Engineer: The target is cytochrome c oxidase assembly factor 6 from Tremellales.

Target sequence: MFGLFSSSSSSPPPTTSTNPPNKAERQACWDSRDTYFTCLTDNGVRLAGEEGKGVCEKEKEVYSRNCGKSWIDYFNKRRALELRQKATFDAASKQRDENPANVGR

Starting nanobody, numbered sequentially along its chain: QVQLQESGGGLVQAGGSLRLSCAASGTIFSIDFMGWYRQAPGKERELVAGIFDDGSTIYADSVKSRFTISRDNAKNTVYLQMNSLKPEDTAVYYCAADSPDDPSDQYWGQGTQVTVSS

In silico complex, binder last:
Amino acid sequence: MFGLFSSSSSSPPPTTSTNPPNKAERQACWDSRDTYFTCLTDNGVRLAGEEGKGVCEKEKEVYSRNCGKSWIDYFNKRRALELRQKATFDAASKQRDENPANVGR
Amino acid sequence: QVQLQESGGGLVQAGGSLRLSCAASGTIFSIDFMGWYRQAPGKERELVAGIFDDGSTIYADSVKSRFTISRDNAKNTVYLQMNSLKPEDTAVYYCAADSPDDPSDQYWGQGTQVTVSS
């Protein structure tokens, strides 16, 4: 076991308990969120929950174990909003780049 | 840094009400969640209520029908209205503020004592 002062590597209980998550539990939740969201992005999945059978299932399971339900709902909603805003920004940028008056080579 | 200051605690008889306030100040670049935890003597600190920046809320089962959390984004202030107080609600109440982007960005107030006598 490496990392002597961080030997709290024991799997914490689900963060749905009444206790506030400690730093390790928060880190596990945030990390597993990022791992799941990266997997979704790498597989071209826009909305969490729409990935289809077998896609990112392990990542989703870890995420669901490490984060409280309310945080999962919030993070998923926030990602969806951010991707919608990004799609709008990218469409506007592409439209400007393809505008005949302003398109350079 | 964010600084959190709680107020509104005190002594109240069972069945009474209190309203807690938590004001955030300092360098505030992102506070996506604000909430209340409580710690009774000899017990661990537990979630009471929280509110996200989109207005969605969470409550502990033990307080769900009696407590209401609200947020005034213009003042960076959250409120906890506590009704139908019971002696079991006696605790120090702590305000917390989180950024969901960085687990190290968690801020705590100094706490305010709530004592419910029968």

Analyst: Every structure here, and every gain, loss or tie, is estimated by computation rather than measured.

Engineer: With the starting nanobody as the baseline, what does P103V in CDR3 do?

Analyst: It underperforms in silico. The binder's P103 rests against the target's helical residues R26, Q27 and W30, and its backbone hydrogen-bonds to R26. With valine, no reliable pose emerges. Proline's ring may both fit this surface and hold the loop in shape.

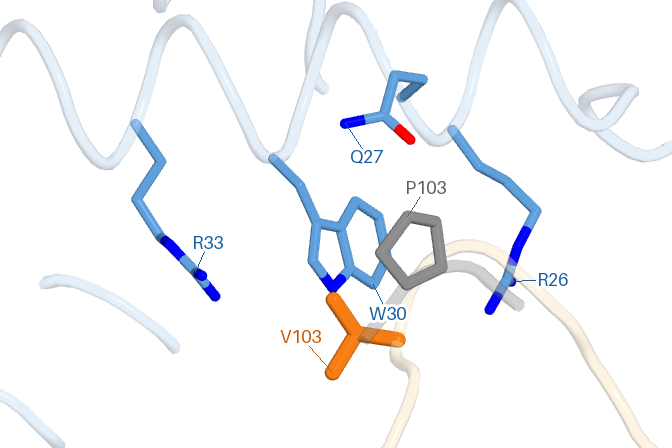
P103V laid onto the baseline pose near R26, Q27 and W30, with the old side chain gray, the new one orange and target residues blue. Each close-up shows one of several predicted models, with close polar atoms joined by dashes; the description keeps to bonds found in a majority of the models.

Engineer: What about D54V, in CDR2?

Analyst: That ranks lower than the baseline. D54 lies against the target's Y74 and forms a salt bridge with its K77. Valine cannot pair with a lysine's charge, which may be why the mutant has no dependable placement.

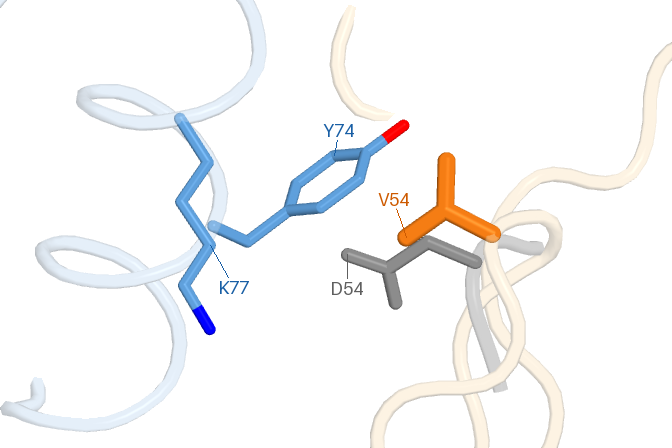
D54V with target residues Y74 and K77.

Engineer: Suppose F52V in CDR2 comes together with D101H in CDR3.

Analyst: The calculation strongly disfavors the pair. F52 covers the target's S70, W71 and Y74, while D101 makes a salt bridge to its R78. The mutant gives up a broad aromatic face and a negative charge, and its pose is uncertain. Either loss could be responsible.

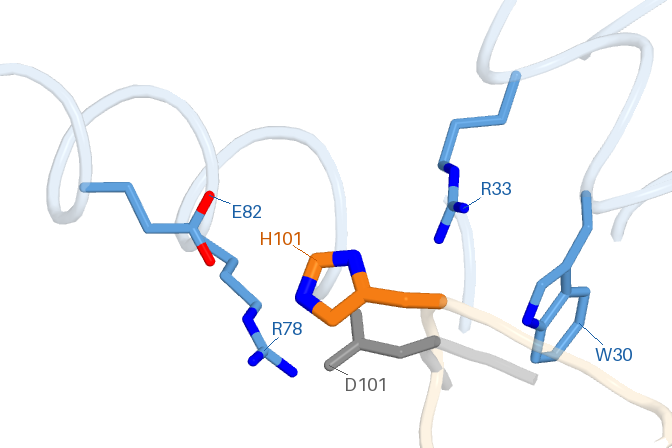
D101H with target residues W30, R33, R78 and E82.

Engineer: How does S56V in CDR2 fare with P100V in CDR3?

Analyst: This mutant outperforms the baseline in silico, so both changes carry forward. Like the proline, V100 makes backbone hydrogen bonds to the target's W30 and R33 and touches Y74, F75 and R78, but it also reaches W71. V56 just grazes K77, where serine has no lasting contact, and the binder's I58 leaves the target's S70. Valine plausibly suits the aromatic patch, though the credit cannot be divided.

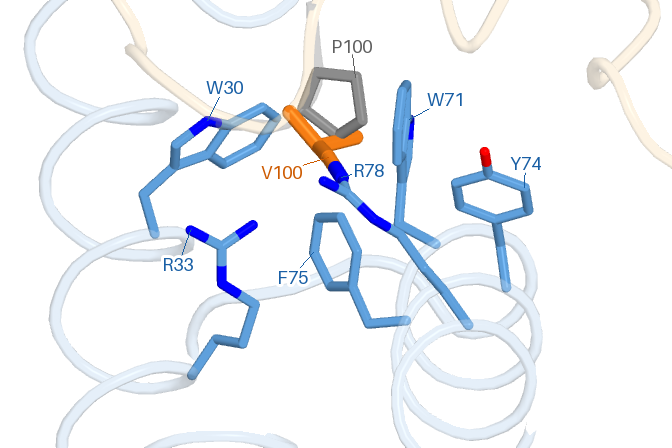
P100V among target residues W30, R33, W71, Y74, F75 and R78.

Engineer: On that baseline, what happens with D32F in CDR1 and D102I in CDR3?

Analyst: Together they are predicted to boost binding, and both stay. The contacts don't explain it. D32 lies against the target's Y74, hydrogen-bonds to it and pairs with R78, whereas F32 has no persistent partner. Position 102 only brushes R26 and W30, before and after. The pose shifts, separating the binder's D54 from Y74 and its V100 from R33 and F75.

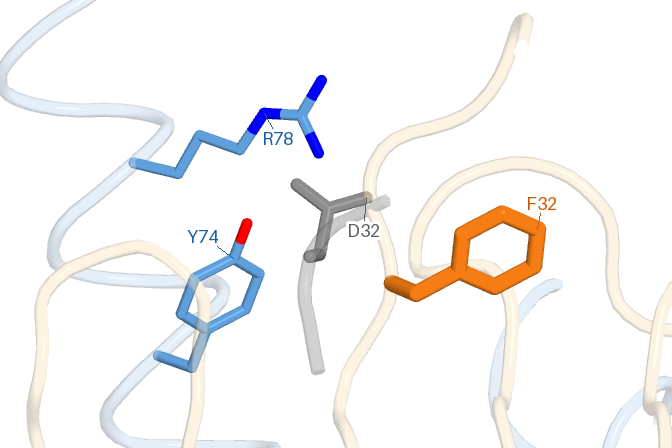
D32F with target residues Y74 and R78.

Engineer: And F33Y in CDR1 with D101Q?

Analyst: The mutant ranks lower. Either ring at 33 sits against the target's W71, but Q101 loses the salt bridge to R78 and merely skims W30. In the shifted pose, the binder's I102 backbone hydrogen-bonds to R26 and its Q106 to the backbone of P21. I suspect the lost charge outweighs these gains, although the added hydroxyl at 33 could also matter.

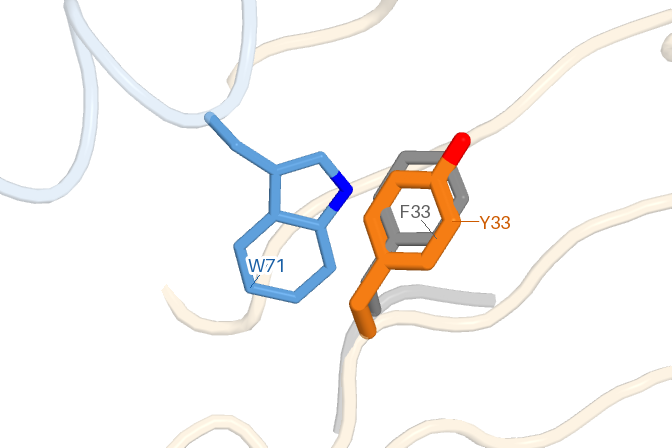
F33Y beside the target's W71.

Engineer: What if CDR3 takes S99D and V100P, which restores the proline?

Analyst: That underperforms badly in silico. The backbone of S99 hydrogen-bonds to the target's R26, while D99, in an altered pose, has only a glancing contact with W30. P100 keeps valine's backbone bond to W30 and its packing against W71 and Y74. The visible loss is at 99, but the proline may contribute.

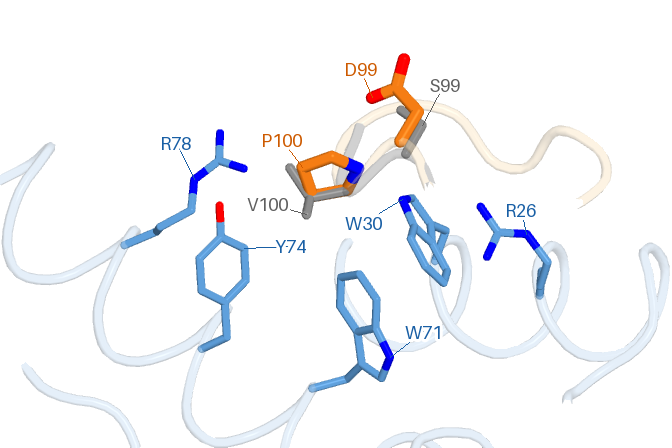
V100P and S99D with target residues R26, W30, W71, Y74 and R78.

Engineer: How about F52P with V100F?

Analyst: They are predicted to diminish binding sharply, and no convincing complex forms. Both original residues press on the target's W71 and Y74. Proline removes the aromatic ring at 52 and may distort CDR2, while phenylalanine may crowd position 100. The two effects cannot be separated.

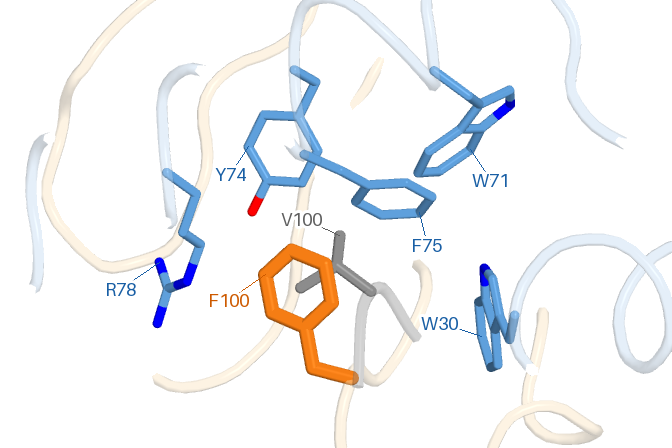
V100F with target residues W30, W71, Y74, F75 and R78.

Engineer: What comes of I31V in CDR1 plus D53S in CDR2?

Analyst: The pair ranks far lower, with no trustworthy pose. I31 only grazes the target's Y74, whereas D53 lies against it and hydrogen-bonds to it. Serine is shorter and uncharged, so it may fail to hold the tyrosine, though this mutant doesn't isolate that change.

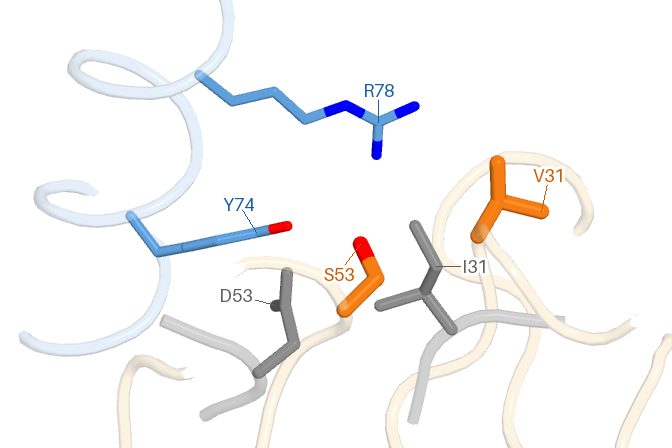
D53S and I31V with target residues Y74 and R78.

Engineer: And D101S alone?

Analyst: It is strongly disfavored by the calculation. Serine cannot replace the salt bridge to the target's R78, and the binder's placement becomes uncertain. With the histidine and glutamine mutants also falling behind, I infer that this position needs its negative charge.

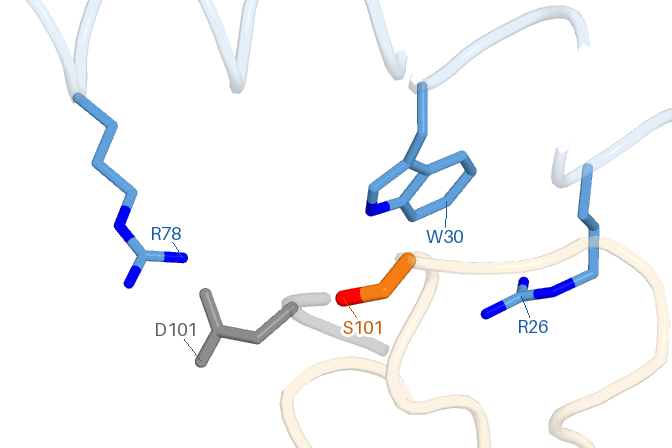
D101S laid onto the baseline pose, with target residues R26, W30 and R78.

Engineer: What does D53S do when paired with V100P?

Analyst: That mutant also underperforms by a wide margin in silico. S53 loses the hydrogen bond to the target's Y74 and hardly reaches it, while P100 retains valine's contacts. As the pose moves, the binder's Q106 gains a hydrogen bond to R26, but its D98 loses a salt bridge to that arginine. Either change could drive the shift.

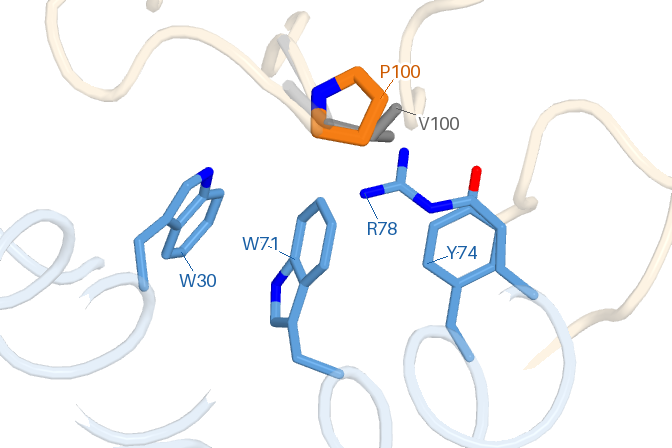
V100P with target residues W30, W71, Y74 and R78.

Engineer: Then what about D53V by itself?

Analyst: It is predicted to diminish binding greatly. Valine's side chain cannot hydrogen-bond and makes only faint contact with the target's Y74. The pose shifts and the binder's D54 settles against that tyrosine, without rescuing the mutant. Aspartate's hydrogen bond seems important, as the serine mutants also suggest.

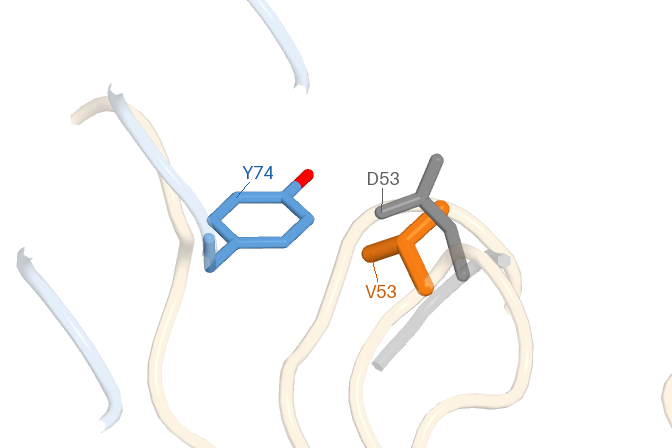
D53V beside the target's Y74.

Engineer: How does Q106T, near the end of CDR3, compare?

Analyst: The calculation favors it, and it becomes the baseline. Q106 only skims P21 in a target loop, whereas T106 nestles against P20. The pose adjusts, so the binder's D54 meets Y74, the backbone of its D101 hydrogen-bonds to W30, and its D105 hydrogen-bonds to the backbone of K23. A compact side chain may let the whole loop seat better.

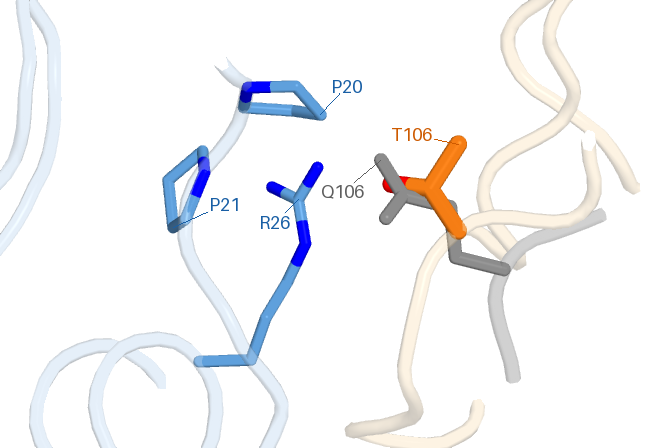
Q106T with target residues P20, P21 and R26, the old binder laid onto the new pose.

Engineer: From there, what do D98R and P103F do in CDR3?

Analyst: They rank far lower and leave the pose unresolved. D98 touches the target's W71 and R26 and forms a salt bridge with the latter, while P103 fits against R26, Q27 and W30. Arginine would bring like charges together, and phenylalanine adds bulk. Either might be enough to upset the interface.

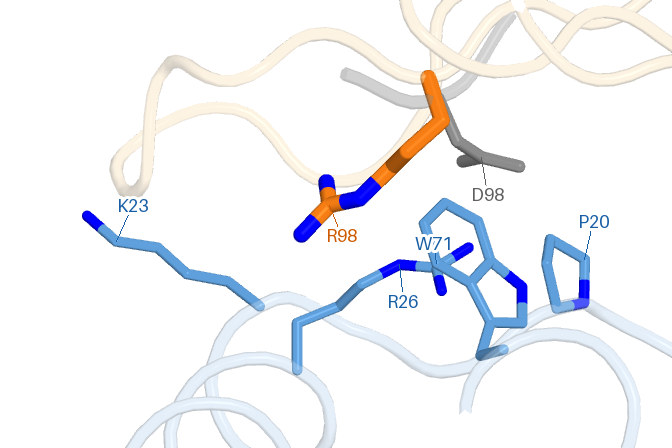
D98R laid onto the baseline pose, with target residues P20, K23, R26 and W71.

Engineer: And P103F with S99D?

Analyst: The calculation heavily disfavors that combination. S99 lightly touches the target's W30 and W71, and P103 sits on R26, Q27 and W30, yet neither replacement holds a contact. In the shifted pose, the binder's D98 loses R26, salt bridge included, and its F52 leaves S70. The disruption therefore spreads beyond CDR3.

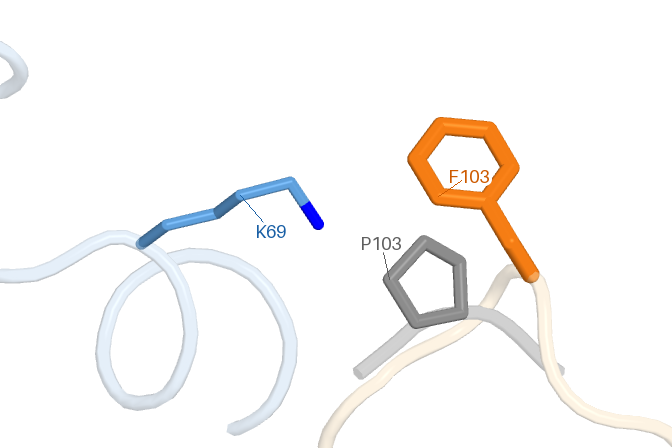
P103F with the target's K69, the old binder laid onto the new pose.

Engineer: What about I58E, in CDR2?

Analyst: It ranks about level, so the baseline keeps isoleucine. In the current pose I58 rests against the target's S70, and glutamate hydrogen-bonds to it instead. A small polar residue like serine can apparently accommodate either kind of neighbor.

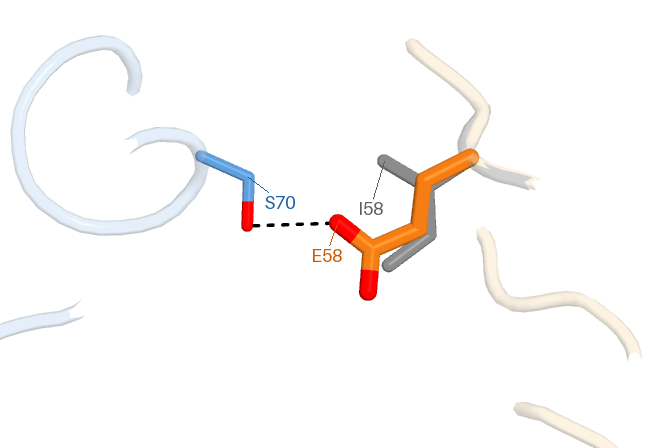
I58E beside the target's S70, the old binder laid onto the new pose.

Engineer: How does S99T fare?

Analyst: It underperforms severely in silico, with no reliable pose. Serine's faint contacts with the target's W30 and W71 don't account for that. Since both aspartate mutants also fall far behind, the loop may have little room for anything larger here.

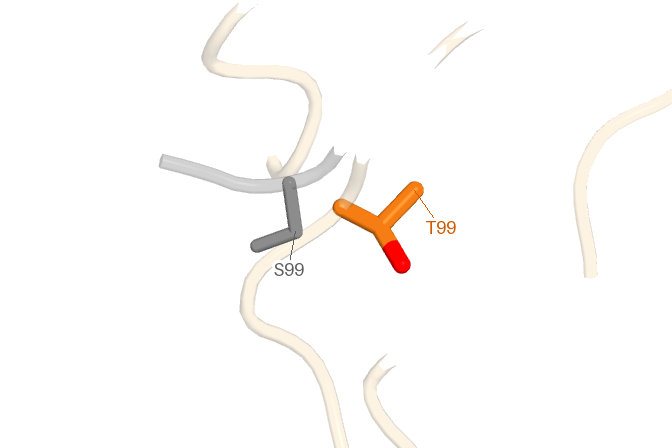
S99T laid onto the baseline pose, with no target residue close enough to be drawn.

Engineer: What does P103F do without a partner?

Analyst: On its own it is predicted to diminish binding steeply. Proline's fit against the target's R26, Q27 and W30 gives way to an uncertain placement. Valine also loses ground here, so proline's shape and rigidity probably matter more than hydrophobic surface.

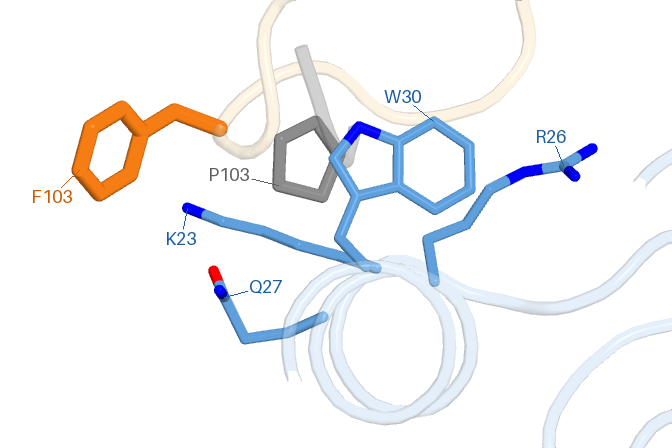
P103F laid onto the baseline pose, with target residues K23, R26, Q27 and W30.

Engineer: And D98R alone?

Analyst: It ranks far lower, again without a dependable pose. The change replaces the salt-bridge partner of the target's R26 with a longer, positive side chain beside W71. Repulsion and crowding are both plausible causes.

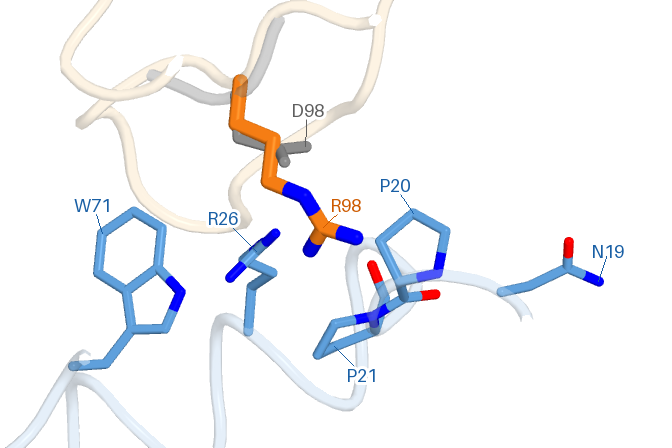
D98R laid onto the baseline pose, with target residues N19, P20, P21, R26 and W71.

Engineer: Which design comes out best overall?

Analyst: The one carrying D32F, S56V, P100V, D102I and Q106T. It ranks far higher than the start, and its interface is predicted with confidence.

Its sequence is: QVQLQESGGGLVQAGGSLRLSCAASGTIFSIFFMGWYRQAPGKERELVAGIFDDGVTIYADSVKSRFTISRDNAKNTVYLQMNSLKPEDTAVYYCAADSVDIPSDTYWGQGTQVTVSS

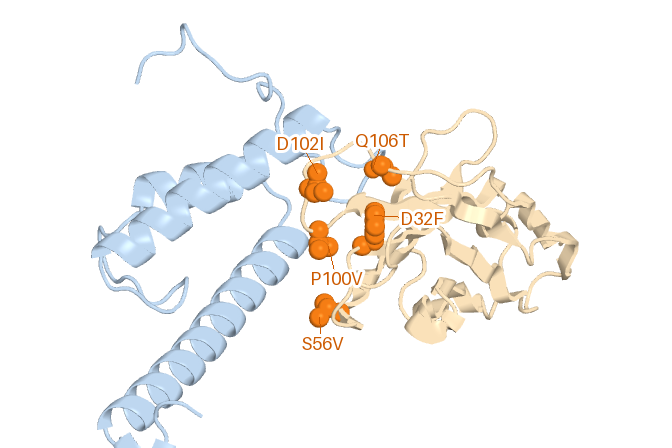
The final complex, with the target pale blue, the binder pale orange and side chains that differ from the start as orange spheres.

Engineer: So what does this target want from a binder?

Analyst: The predictions favor nonpolar cover for its helical aromatics, with acidic residues facing the nearby positive charges. The binder's F33 meets W71, and its F52 and V100 meet both W71 and Y74, although these three are only changed in pairs. Its D98, D101 and D54 pair with the target's R26, R78 and K77 respectively, and D53 hydrogen-bonds to Y74.

In CDR3, the calculation prefers a small serine at 99, proline at 103 against the target's R26, Q27 and W30, and a compact threonine at 106. That threonine joins framework residues Y37 and W108 around the target's P20. Binder position 58 accepts isoleucine or glutamate.

The predictions argue against removing the charge at 53, 54 or 101, reversing it at 98, enlarging 99 or replacing P103. Not every salt bridge is needed, however, since the favored design does without the one from D32.